Our target is a cytochrome c domain-containing protein from Rhodothermus, with this sequence: MLLLSLTLAACGGGSSSSTPQPSGSAAQTESGTAAQDPEALAAEIGPVKQVSLGEQIDAALAQQGEQLFNTYCTACHRLDERFIGPALRDVTKRRGPVYIMNVMLNPNGMIQRHPVMKQLVQEYGTMMTDMALSEEQARAILEYLRQVAENQ

The starting design was a 93-residue minibinder: QKVVRKKIKNVEVSRLLDEERGLAVLAVRLKNGKVIQLQINKDGEKIYKFNFSSESENFEKIKELLDRLFEAVEADDEEEIEEILEEIEELLQ

Co-folded model of the target and the binder:
Amino acid sequence: MLLLSLTLAACGGGSSSSTPQPSGSAAQTESGTAAQDPEALAAEIGPVKQVSLGEQIDAALAQQGEQLFNTYCTACHRLDERFIGPALRDVTKRRGPVYIMNVMLNPNGMIQRHPVMKQLVQEYGTMMTDMALSEEQARAILEYLRQVAENQ
Amino acid sequence: QKVVRKKIKNVEVSRLLDEERGLAVLAVRLKNGKVIQLQINKDGEKIYKFNFSSESENFEKIKELLDRLFEAVEADDEEEIEEILEEIEELLQ
């Protein structure tokens, strides 16, 4: 059998409901048990603990992210409609950046331990596969996703 | 191109192949919304995923059909792709 590793991205993201839940971002330093905050939980599970976002989109980084998105993410995602996983155009409005980064970088940990991701796997019935992305690649994809969300 | 996409009679097929990292993904969204997947991780392990229940004999046949489908997509053999997809849908009716 000539099977190289096939990777399916059964990706987490909210159902396509347009109501972004405000991130329960960890409050300033006070919560030692921020396990209920989706961003704090994501930071606990995955390799990314925080993300520095500029006020404006870094267009060069977003261009790199677009190429990577087309290379890896479109196997299971569309921007504007469900395919295998949820539509992604508005994902940065519904989920915090640490969550998004760690879904890309440690999907198995997020599926197993993050309640938002667990619910999405149940809803879509499939699991996102580890694409072996570097943190730099994931950050570029995040910038692209920020860019596509901003124009709405 | 690492990702190839086909749509045949409202069945959508997507394949990701990253030979340098040894990763591959084959995904099929059937007309009824059922999803079947074959993943090969960097260790060469095949992982089959389904978002529905069925008999174990059906899953074994679908796994064989997914292996053939991967080869048909690599060959860009649209007639073979269509035949395999019809066989999968027949099994799942």

The site on the target takes in helical residues such as Thr71 and Tyr72, a loop running through Ala75, Arg78, Phe83 and Ile84, and another from Gly125 to Leu133. The binder faced it with five strands. Residues I mention from 70 upward are the target's, and lower numbers are the binder's unless I say otherwise. All structures and effects here came from computation, with designs scored on their interfaces, and none from experiment.

We began with R15F, on strand 2, which was predicted to boost binding. Neither arginine nor phenylalanine held a steady target contact, so the effect was presumably indirect. The binder shifted: Gln1 reached Thr71 and Tyr72, and Glu12 formed a salt bridge with Arg78, while a few contacts with Thr71 and Ala75 disappeared. This mutant became the running best.

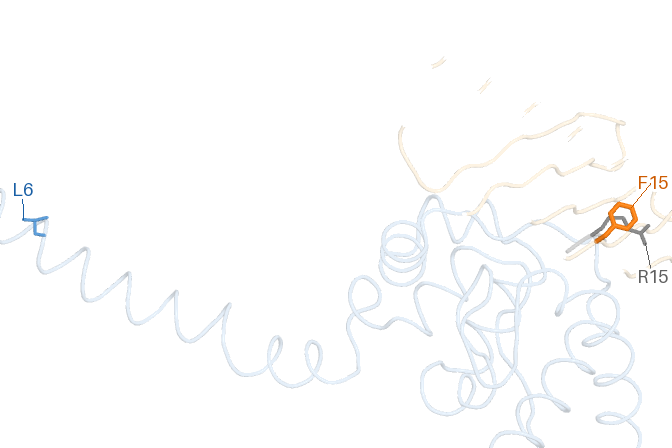
R15F with the target's Leu6, showing the old side chain in gray, the new one in orange and the target in blue. Each close-up shows one of several predicted models, with close polar atoms joined by dashes; some don't hold up in repeat predictions, and the text doesn't count them.

The next mutant combined L23H, A27R and Q37N, and was far inferior by the score. On strand 3, Leu23 had rested against Met131 and Ala27 against Ile84; Gln37 had only grazed the target. No reliable placement emerged. Polar groups probably suited those hydrophobic contacts poorly, though no single substitution can be blamed.

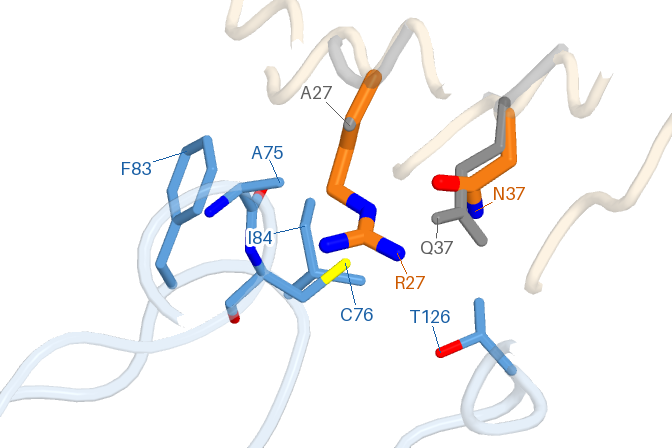
A27R and Q37N overlaid on the earlier pose, with target Cys76, Phe83, Ile84 and Thr126.

R29W, on strand 3, was predicted to diminish binding. Arg29 had lain against Phe83 and hydrogen-bonded to its backbone, despite the like charge of Arg82 nearby. Tryptophan left the docking uncertain, suggesting that the bond mattered more than the repulsion, or that the ring did not fit.

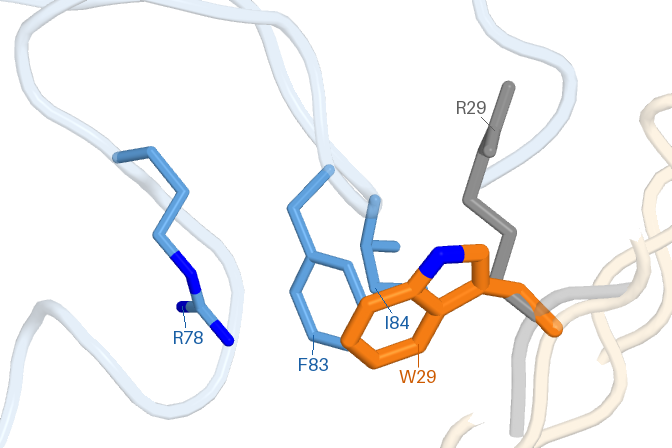
R29W overlaid on the earlier pose, with target Arg78, Phe83 and Ile84.

Together, Q1K, S14W, D18V and Q39N proved inferior by the score. All four original residues had made hydrogen bonds: Gln1 and Asp18 to Tyr72, Ser14 to Arg78, and Gln39 to Thr129. The mutant found no convincing position, perhaps through losing some of these, perhaps because tryptophan crowded Ala75 and Phe83.

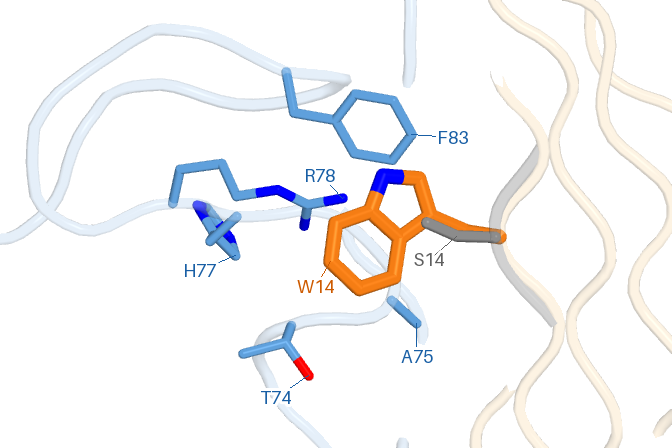
S14W overlaid on the earlier pose, with target Ala75, Arg78 and Phe83.

A lone substitution on strand 4, Q37S, diminished predicted binding. Glutamine had brushed Cys76, Ile84 and Thr126, whereas serine brushed only Ile84. Although Arg5 gained contact with Thr74, the longer side chain's reach seems to have been useful.

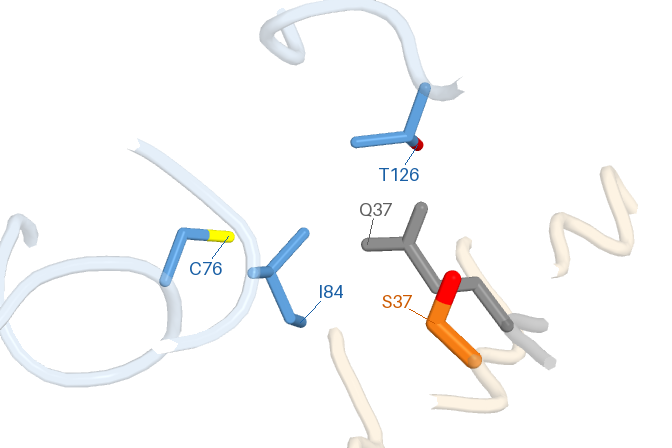
Q37S with target Cys76, Ile84 and Thr126.

Then came E12V, S14G, A24G and K49R, predicted to boost binding greatly. On strand 2, Val12 gave up the salt bridge to Arg78 but lay against both Phe83 and Ile84, while Gly14 lost serine's hydrogen bond and only skimmed the surface. Position 24 made no steady contact either way. On strand 5, Arg49 leaned on Met127 where lysine had bonded to its backbone. A closer hydrophobic fit around Phe83 is plausible, but the credit belongs to the group. All four were carried into the new running best.

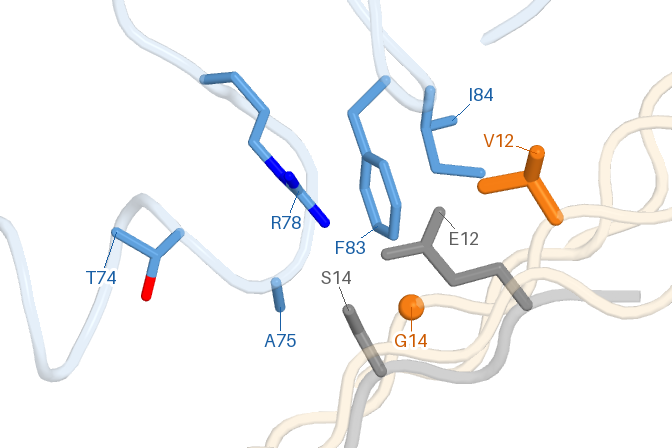
S14G and E12V with target Ala75, Arg78, Phe83 and Ile84.

By the score, a mutant with V3F, V12E, L23T and R29F was far inferior. Val3 had nestled against Thr71 and Ala75, Val12 against Phe83 and Ile84, and Leu23 against Met131, while Arg29 had bonded to the Phe83 backbone. No dependable complex was found, possibly because so many contacts changed in size or polarity at once.

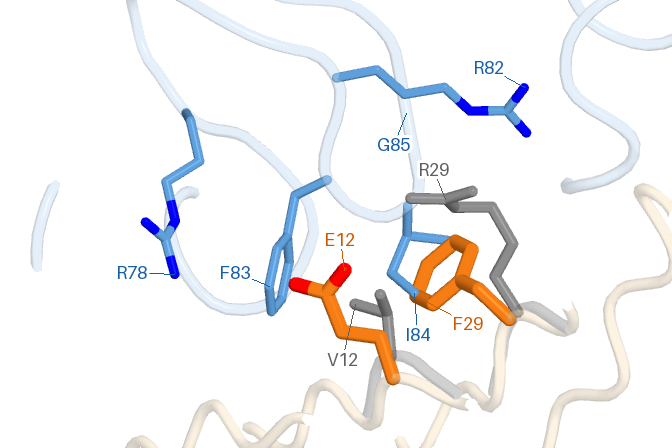
R29F and V12E overlaid on the earlier pose, with target Arg78, Arg82, Phe83 and Ile84.

With L16I, R21M, A27R and R49E, predicted binding diminished sharply. Leu16 had spanned Tyr72 and Met131, and Arg21, in a loop, had hydrogen-bonded to Tyr72 and the backbone of Met131 and Ala132. Methionine's side chain cannot reproduce that network. The residues facing Ile84 and Met127 changed too, and the model could not settle on an arrangement.

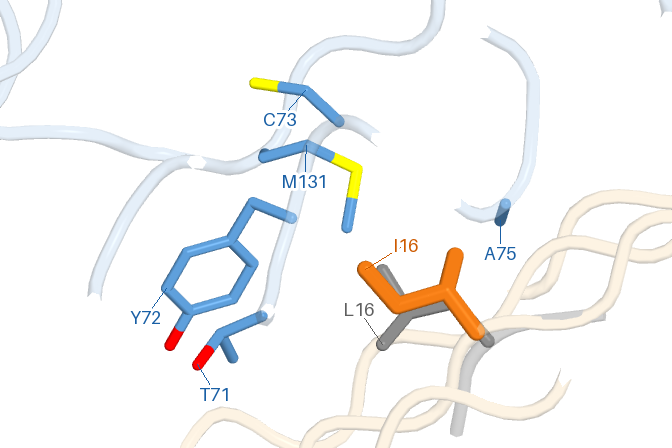
L16I overlaid on the earlier pose, with target Tyr72, Ala75 and Met131.

V3Y, R5I and R49M made a mutant that was far inferior by the score. Tyr3 lost valine's hold on Thr71 and Ala75. Ile5 merely grazed Phe83, where arginine had lain against it and hydrogen-bonded to Thr74. Met49 still met Met127, so the trouble probably lay in those two strand 1 positions.

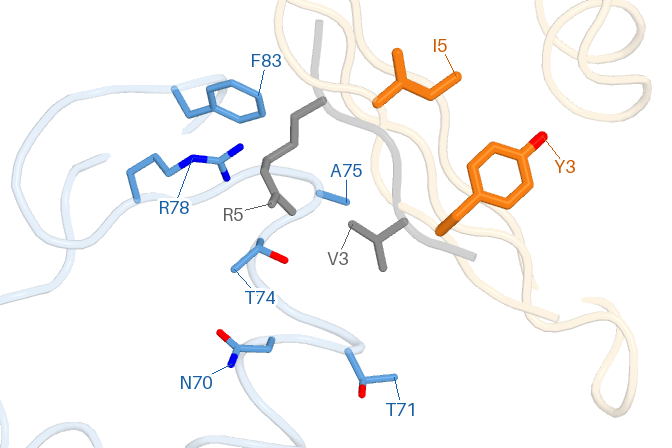
R5I and V3Y with target Thr71, Thr74, Ala75 and Phe83.

Q1A, F15W and R49V were together predicted to boost binding. Ala1 dropped the hydrogen bond to Tyr72, Trp15 grazed Ala75 just as phenylalanine had, and Val49 kept the contact with Met127. Gln39 lost a bond to the Met127 backbone. These contacts do not explain the gain, but all three substitutions joined the running best.

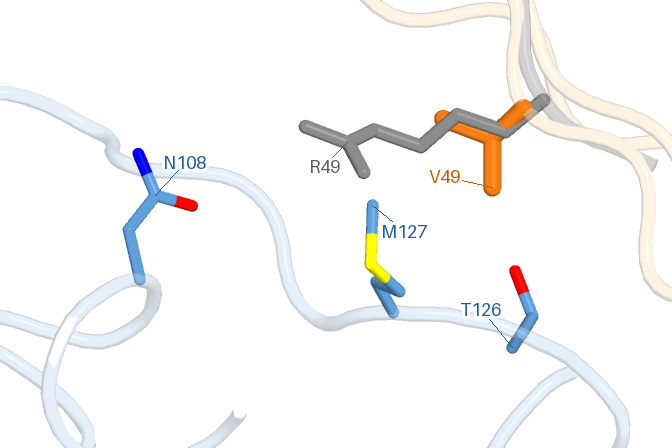
R49V with target Asn108, Thr126 and Met127.

A27Y by itself was predicted to diminish binding severely. Alanine's methyl group had sat against Ile84, and with tyrosine the binder could not be placed reliably. The likely reason is lack of room, which would also fit both mutants that carried arginine here.

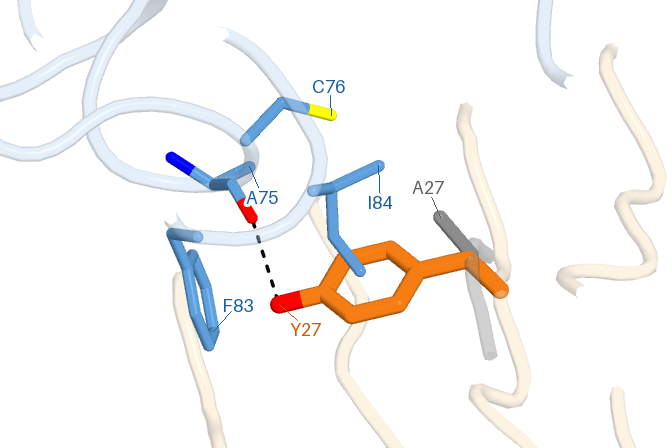
A27Y with target Ala75, Cys76, Phe83 and Ile84.

Next, R5H, K6I and V35T came out far inferior by the score. His5 still bonded to Thr74, through the target's backbone, and Ile6 lost only a faint touch on Phe83. On strand 4, Thr35 just skimmed Thr126, where valine had sat snugly. Elsewhere Val12 left Ile84 and Val25 left Met131, so looser hydrophobic packing may have been the cost.

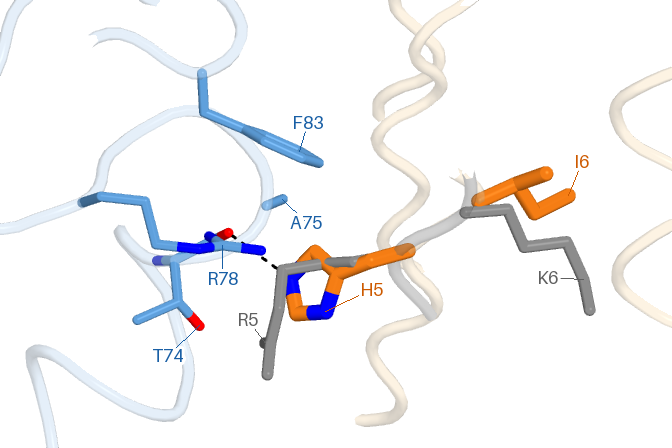
R5H and K6I with target Thr74, Arg78 and Phe83.

A large drop in predicted binding followed G14V, V35Y, Q37V and V49K. Gly14 had lain near Ala75, Phe83 and Ile84, Val35 against Thr126, and Val49 against Met127. Gln37 by now hydrogen-bonded to Thr126 and the Met127 backbone, which valine's side chain cannot do. Lost bonds or added bulk could explain why no credible complex formed.

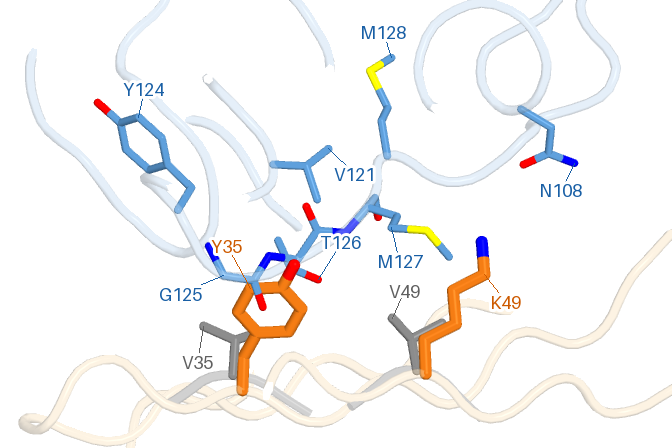
V35Y and V49K overlaid on the earlier pose, with target Tyr124, Thr126 and Met127.

The combination of V13A, V25D, R29A and V35L was far inferior by the score. Val13 had hardly met the target, but Val25, on strand 3, had lain against Thr129 and Met131, an awkward place for a charge. Arg29's bonding side chain was removed, and the residue facing Thr126 grew. The binder's position was left unresolved.

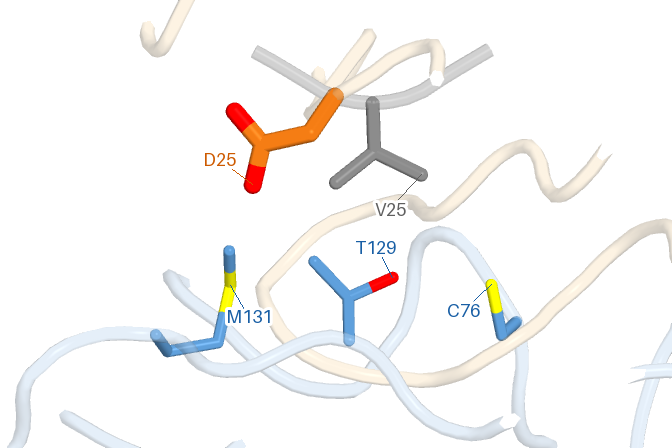
V25D overlaid on the earlier pose, with target Cys76, Thr129 and Met131.

R5Y, L16I and V35Y were predicted to diminish binding greatly. They replaced the hydrogen-bond partner of Thr74, altered the branching against Tyr72 and Met131, and put a ring where valine had met Thr126. No trustworthy docking resulted, and poor shape matching is only one possible cause.

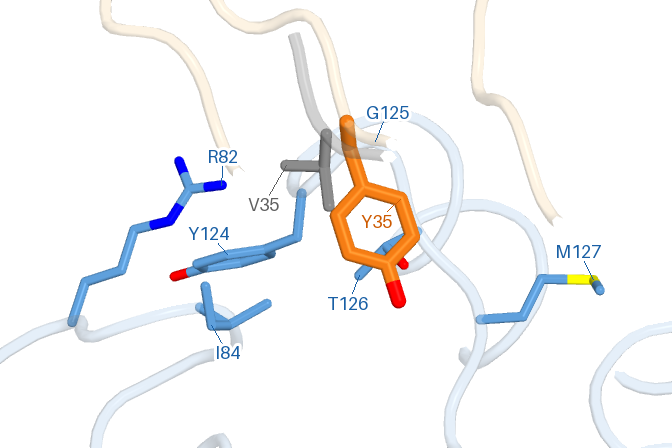
V35Y overlaid on the earlier pose, with target Ile84, Tyr124, Thr126 and Met127.

The overall best was therefore the tenth mutant, which differed from the start by Q1A, E12V, S14G, R15W, A24G and K49V. It was far superior to the start by the score, with a confidently predicted interface and this sequence: AKVVRKKIKNVVVGWLLDEERGLGVLAVRLKNGKVIQLQINKDGEKIYVFNFSSESENFEKIKELLDRLFEAVEADDEEEIEEILEEIEELLQ

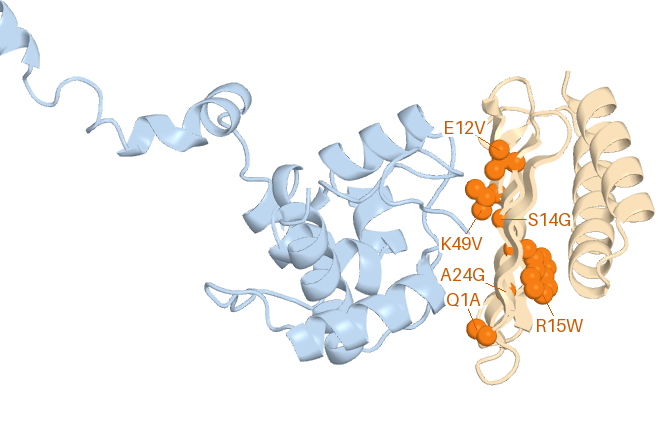
The final complex, with the target pale blue, the binder pale orange and side chains that differ from the start as orange spheres.

So what does this target want? The predictions favor compact hydrophobic side chains across the binder's sheet: Val3 on Ala75, Val12 and Ala27 at the Phe83–Ile84 patch, Leu16, Leu23 and Val25 around Met131, Val35 on Thr126 and Val49 on Met127, with a small residue at 14. Around these they favor hydrogen-bonding partners: Arg5 for Thr74, Asp18 and Arg21 for Tyr72, Arg29 for the Phe83 backbone, and Gln37, Gln39 and Asn51 for the loop from Gly125 to Thr129.

They argue against bulk at 27, shortening Gln37 to serine, and tryptophan at 29. More tentatively, since those substitutions came in groups, they discourage rings at 3 and 35, polar residues against Met131, and replacing Arg5 merely because the target has a positive charge nearby.